Client: The target is a bacterial phage-related protein. The site spans a helical face, a short stretch of strand and the loop at the start of the chain, and the binder is a nanobody.

Target sequence: MTDSKPVEFRGNSLDDLRAFPLSARREAGHQLDQVQSGQEPDDWKPMNTVGQGVKEIRIRDAAGAFRVIYVAKFADAVYVRHCFKKKTEKRPAKLIWTWLPSVTVTC

Starting nanobody: QVQLVESGGGLVQAEGSLRLSCLVSGDTFSDGALGWYRQAPGKQREFVARIDYYGGPEYADSVRGRFTISKDNSKKTLYLQMGSLQPEDTAVYYCRLNFFFFYWGQGTQVTVSS

Predicted starting complex, target first:
Amino acid sequence: MTDSKPVEFRGNSLDDLRAFPLSARREAGHQLDQVQSGQEPDDWKPMNTVGQGVKEIRIRDAAGAFRVIYVAKFADAVYVRHCFKKKTEKRPAKLIWTWLPSVTVTC
Amino acid sequence: QVQLVESGGGLVQAEGSLRLSCLVSGDTFSDGALGWYRQAPGKQREFVARIDYYGGPEYADSVRGRFTISKDNSKKTLYLQMGSLQPEDTAVYYCRLNFFFFYWGQGTQVTVSS
């Protein structure tokens, strides 16, 4: 109970998360709350090519598919690195992953 | 910004009841998880009860069946109805909102005498 970690937002991730539609924001908050308590999200995927311990929360919403990229291996916080809406149900173009590793290095 | 203000604490005899209130300012009341925590002297702050993001109540085992959490969206107020109070329930009770960050109230003292 007292062991829940805070969330630390990197880059534009907080602003991007706040731009999600309300239902997706609420679901992201719910899933991050589970991660803050040391649990896994309900629907997630490892993102080891982006970095060790990096994971993707997968959110399906009436307004589309949303993603929250985070890492929780650190004792001090859950780090949210990137939040976005997928343009399709398919994987994003390689450009987004190239950008994400550059941002990750500064974290 | 978000502010949380607790009220309703006080001195009550064992087996008595109290209702705590937490008024949440700002527009975030409906967006996050709301809960109650307590801290007795010399102990760590502990979870009491919360309403999750979808309205489901959760309780610590030590209060299940005796305490009831609820909220009134129109008044932006979270409640804790505490029944069958015992001396070990004596603590400062804190309201918390989790909406990407933890927001805490200043607390309200509950003292249960035998």

Consultant: Numbering runs sequentially along each chain, with no antibody scheme. Every structure and change in binding here is predicted, not measured. Each mutant is made from the best design so far, the template, and compared with it.

Client: Is R50M, in the nanobody's CDR2, harmful or helpful?

Consultant: Harmful, the predictions suggest. R50 forms a salt bridge with target D33, and with methionine the binder cannot be placed reliably. Methionine is long but uncharged, so the missing positive charge is the likely cause. R50 stays.

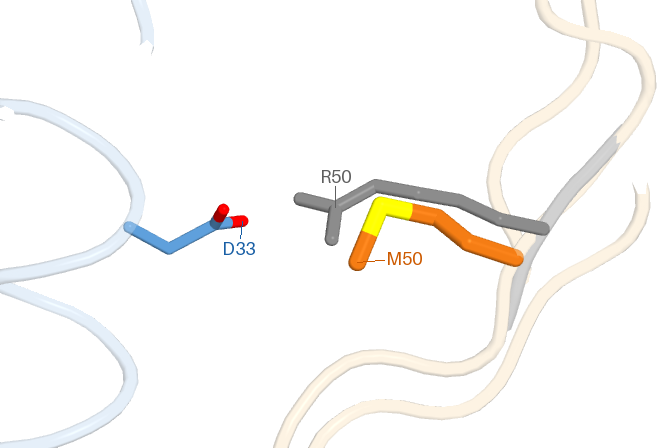
R50M beside target D33, with the old side chain gray, the new one orange and target residues blue. The close-ups each come from a single predicted structure, whose polar contacts are dashed; a bond that most other predictions lack is treated as absent in the text.

Client: Pick the word for binding with F100L, in CDR3: stronger or weaker?

Consultant: Weaker, as modelled. F100 rests against target F9, L17, G29 and L32, a largely hydrophobic patch, while the mutant has no dependable binding arrangement. Leucine is also hydrophobic, but probably too small to replace the ring.

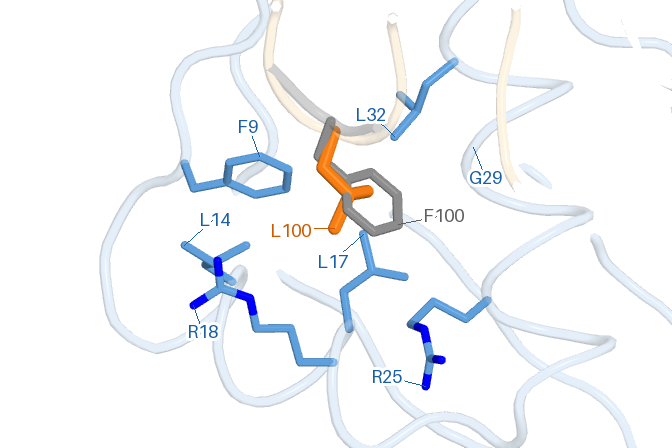
F100L among target F9, L17, G29 and L32.

Client: Does binding survive F102L, also in CDR3, intact?

Consultant: Yes, it is predicted to stay about the same. F102 lies against S4 and K5 in the target's opening loop, and leucine meets P6 instead. One nonpolar contact seems to substitute for another here. With no gain, the template keeps F102.

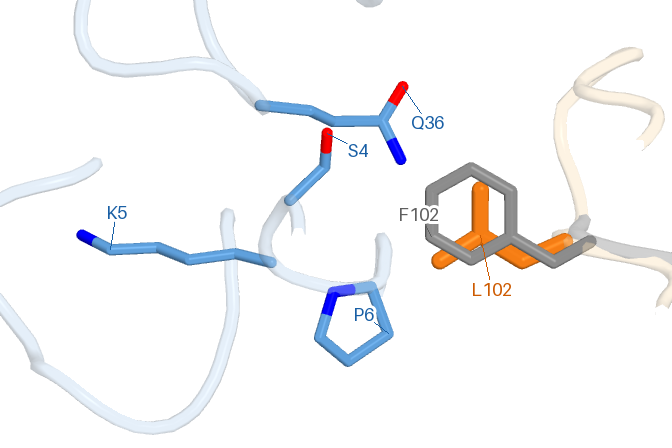
F102L near target S4, K5 and P6.

Client: How should F102E rank against the template?

Consultant: Below it in predicted binding. The packing against target S4 and K5 gives way to an uncertain placement. Although K5 offers a positive charge nearby, this spot appears to prefer a nonpolar surface to a carboxylate.

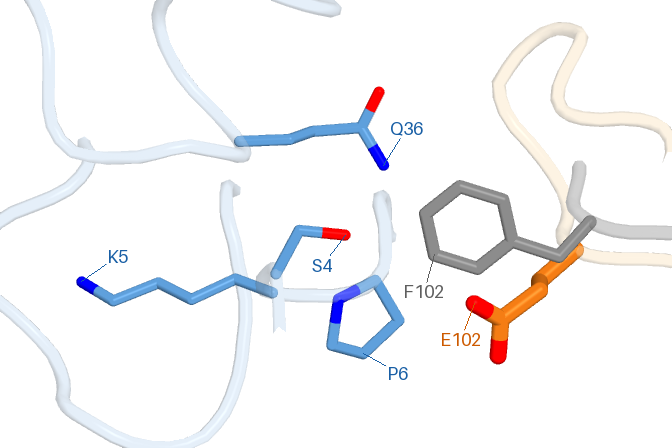
F102E near target S4, K5 and P6.

Client: True or false: N98L, in CDR3, would boost affinity.

Consultant: False; predicted affinity goes down. N98 hydrogen-bonds to target D33 and Q36, and the mutant finds no convincing fit. Leucine is similar in size, but its side chain cannot make those bonds, which probably explains the loss.

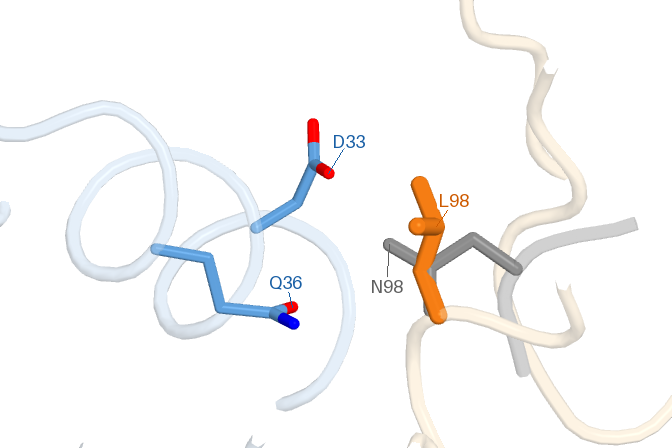
N98L beside target D33 and Q36.

Client: Does E58R, in CDR2, harm or help?

Consultant: It helps greatly, by prediction. E58 has no steady partner, and arginine only grazes target S37 and Q39. Elsewhere, binder D31 gains packing against target R26, and binder F99 against R25 and R26, while binder Y53 and Y54 lose theirs against target D33 and R26, respectively. The charge reversal may help the nanobody settle differently, since the arginine's own contacts hardly explain the gain. E58R joins the template.

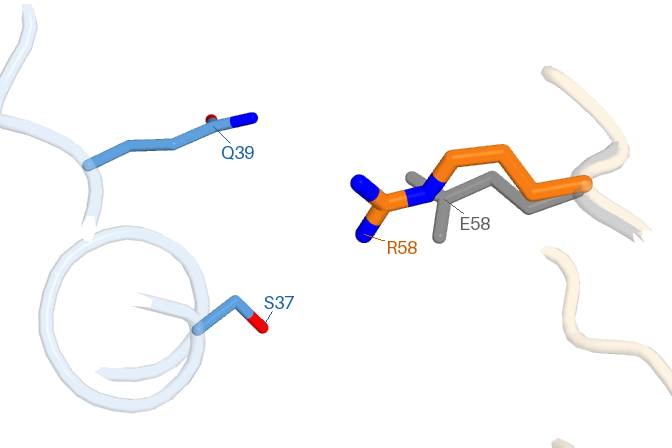
E58R near target S37 and Q39, with the old binder laid onto the new pose.

Client: With Y53R, in the same loop, is binding stronger or weaker?

Consultant: Much stronger, as computed. Y53 now only brushes target R26 and H30, whereas arginine packs against both, and binder D52 gains contact with H30. Arginine does bring its positive charge close to that of R26, but the closer fit seems to outweigh the repulsion. Y53R is carried forward.

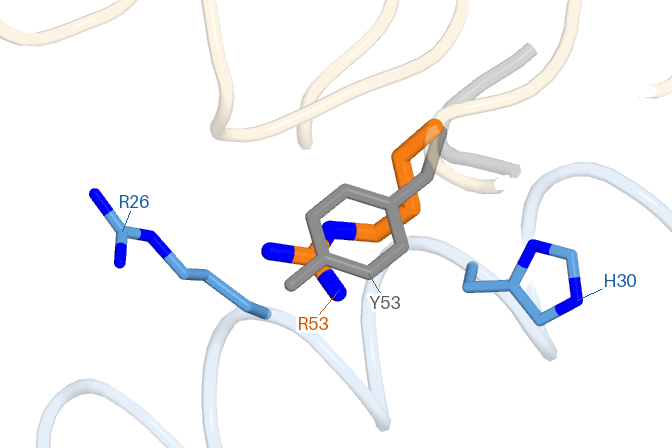
Y53R beside target R26 and H30.

Client: Does binding come through R50N intact?

Consultant: No, it is predicted to weaken sharply. The salt bridge to target D33 disappears, and asparagine finds no lasting contact. Binder F99 also leaves target R25 and R26, while binder R53 meets target G29 and moves its charge away from R26. As with methionine, a neutral side chain seems unable to replace the charge pair.

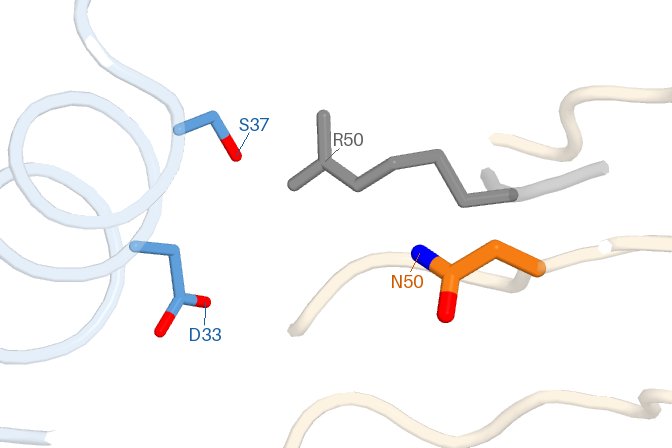
R50N near target D33 and S37.

Client: Where does F102L rank against the present template?

Consultant: Far below it in modelled binding. F102 now spans target S4, K5 and P6, and leucine keeps only P6. A new hydrogen bond from binder R96 to target S4 does not make up the difference. The ring apparently does more in this template, so a once neutral mutation becomes costly.

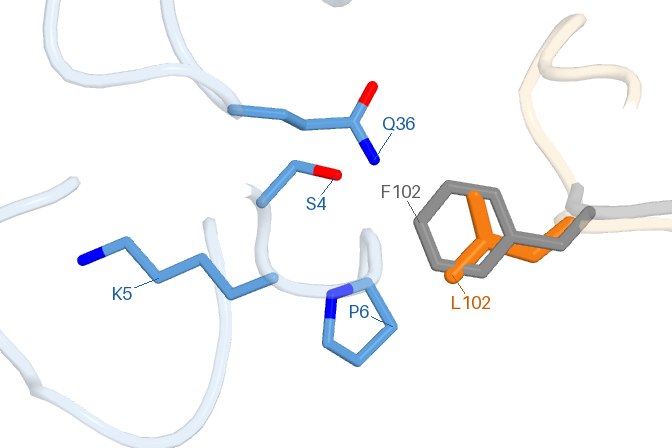
F102L alongside target S4, K5, P6 and Q36.

Client: True or false: A33N, in CDR1, would raise affinity.

Consultant: False; computed affinity falls steeply. Binder A33 only skims target D33. Asparagine packs against it and hydrogen-bonds to it, and binder R96 gains a salt bridge to it too. These added contacts do not explain the loss, though crowding or the cost of burying polar groups might.

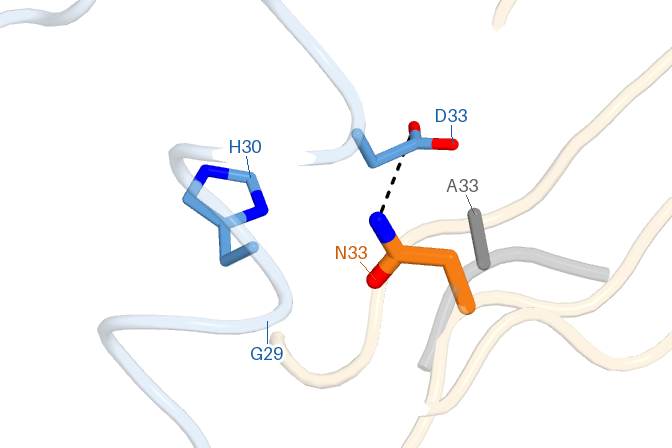
A33N near target G29, H30 and D33.

Client: Is the reversal R58E harmful or helpful?

Consultant: Very harmful, according to the predictions. R58 makes only light contact with target Q39, yet with glutamate back the binder's placement becomes uncertain. Both directions of this swap favor arginine, perhaps through electrostatic effects that reach beyond direct contact.

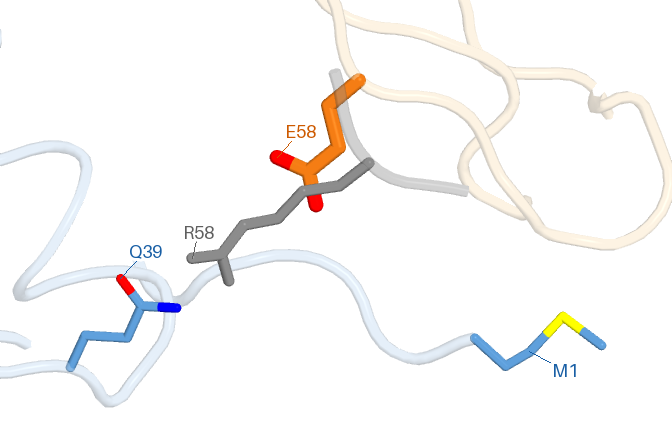
R58E near target M1 and Q39.

Client: Stronger or weaker with T28L, in CDR1?

Consultant: Stronger, as predicted. Neither threonine nor leucine touches the target steadily, although framework residue Y37 of the binder gains packing against target D3. An indirect effect on loop shape is possible, but the contacts leave the cause open. T28L enters the template.

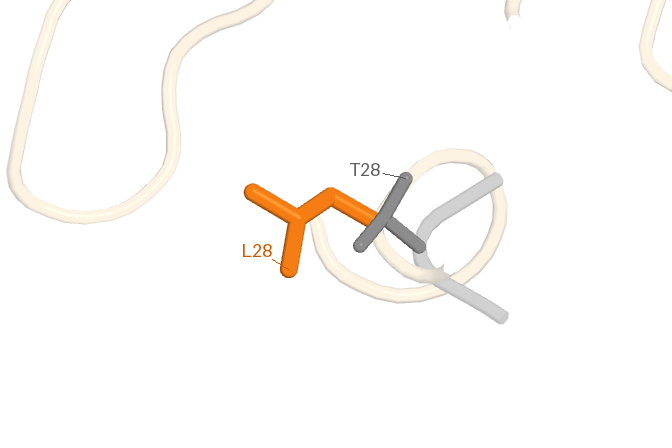
T28L, with no target residue close enough to be drawn.

Client: Does binding survive D31E, in the same loop?

Consultant: No, modelled binding weakens greatly. D31 packs against target R26 and forms a salt bridge with it, while glutamate pairs with target R25 instead. The charge is unchanged, so the extra carbon probably carries the carboxylate past its better partner.

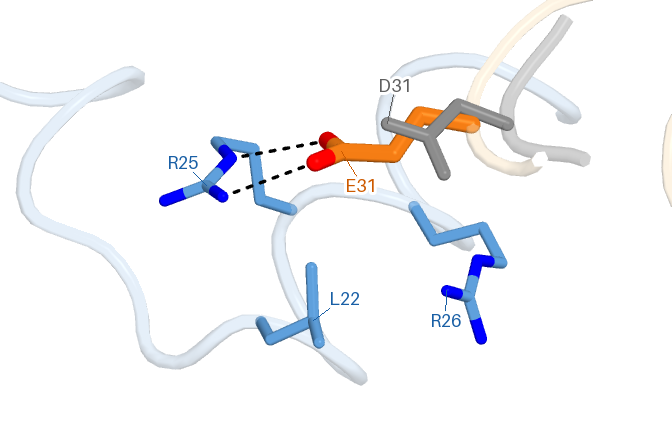
D31E beside target R25 and R26.

Client: How does the reversal R53Y compare with the template?

Consultant: It ranks far below in predicted binding. Tyrosine keeps contact with target H30 but not R26, and binder D52 loses H30. Relieving the like-charge pairing apparently matters less than losing that packing, in agreement with the forward mutation.

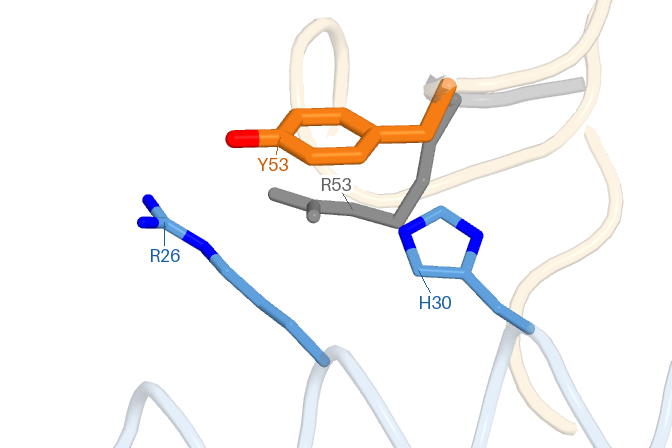
R53Y beside target R26 and H30.

Client: True or false: F101A, in CDR3, would improve affinity.

Consultant: False; affinity is expected to drop a long way. F101 sits against target F9 and L14, and the alanine mutant has no trustworthy placement. A methyl group presumably cannot cover the hydrophobic surface that the ring does.

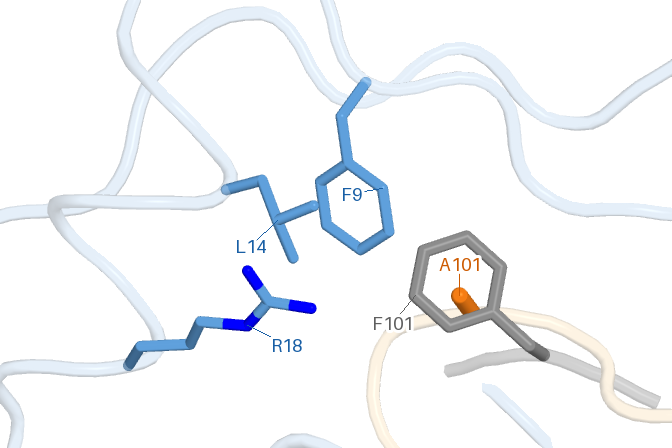
F101A near target F9, L14 and R18.

Client: Would F102N harm or help?

Consultant: It does considerable harm in the predictions. F102 lies along target S4, K5 and P6, while asparagine leaves the complex poorly defined. Together with leucine and glutamate, this suggests that the target loop suits a broad nonpolar ring.

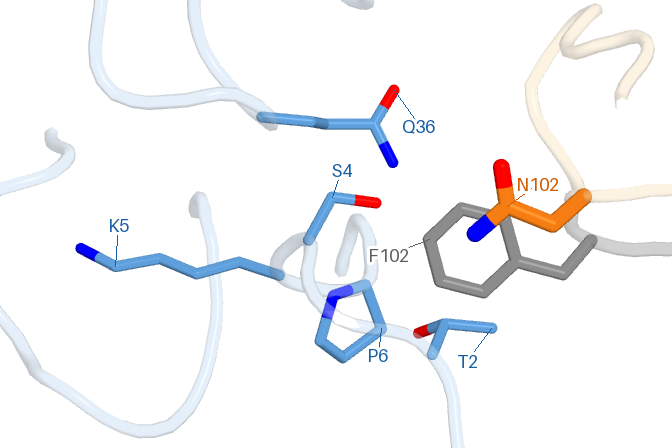
F102N near target S4, K5 and P6.

Client: Which word fits binding with F99Y, in CDR3: stronger or weaker?

Consultant: Neither; it is computed to be about equal. F99 contacts target R25, R26 and G29. Tyrosine keeps R26 and G29, while binder F100 loses target A28. The shared aromatic ring seems sufficient, with no evident benefit from the hydroxyl, so F99 stays.

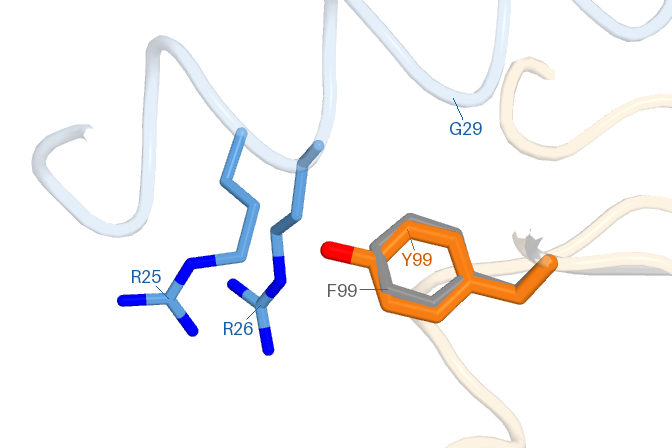
F99Y beside target R25, R26 and G29.

Client: Is binding intact after F100N?

Consultant: No, it is predicted to be far weaker. F100 nestles against target F9, L17, A28, G29 and L32, and asparagine retains only F9. A small polar amide looks poorly matched to this patch, and the leucine result suggests that size or shape matters as well as hydrophobicity.

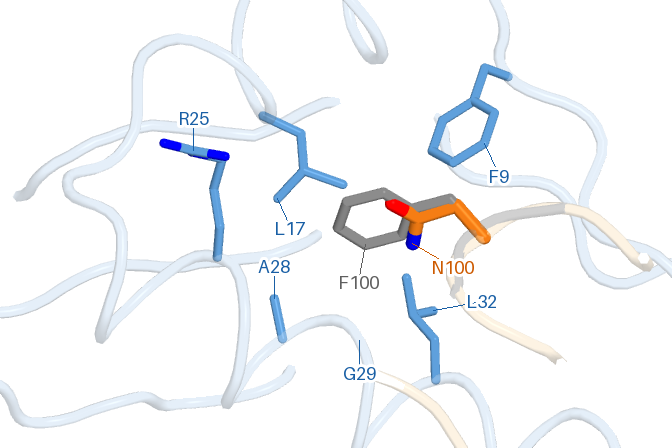
F100N among target F9, L17, A28, G29 and L32.

Client: Which design comes out best overall?

Consultant: The one carrying E58R, Y53R and T28L. It is predicted to bind far better than the starting nanobody, with a confidently modelled interface.

Final nanobody: QVQLVESGGGLVQAEGSLRLSCLVSGDLFSDGALGWYRQAPGKQREFVARIDRYGGPRYADSVRGRFTISKDNSKKTLYLQMGSLQPEDTAVYYCRLNFFFFYWGQGTQVTVSS

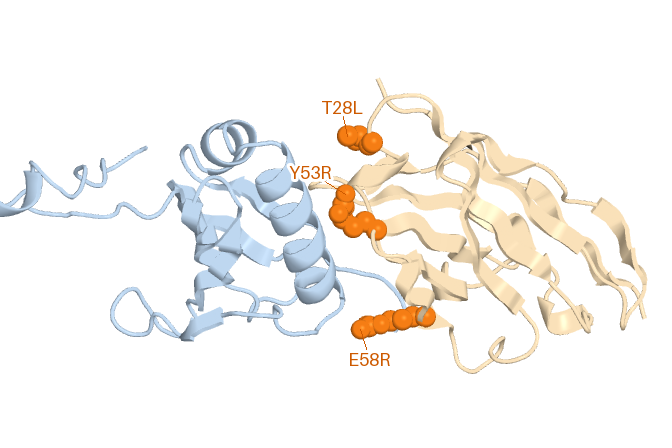
The whole final complex, with the target pale blue, the binder pale orange and the side chains that differ from the start as orange spheres.

Client: So what does this target want from a binder?

Consultant: The predictions favor an aromatic CDR3, with F100 and F101 on the hydrophobic patch around target F9, F102 along the target's opening loop, and phenylalanine or tyrosine at 99 against target R26 and G29. Around those rings they favor well-placed polar partners: binder R50 for target D33, binder N98 for target D33 and Q36, and the short acid D31 for target R26.

They also prefer arginine at 53, against target R26 and H30, and at 58, which hydrogen-bonds to target Q39 in the final model. Leucine is favored at 28, for reasons that remain unclear.

They argue against shrinking the rings at binder positions 100 to 102 or replacing them with small polar or acidic groups, removing the charge at 50, and trading the amide at 98 for leucine. Glutamate at 31 or 58 is also disfavored, as is asparagine in place of the small A33, despite the contacts it adds.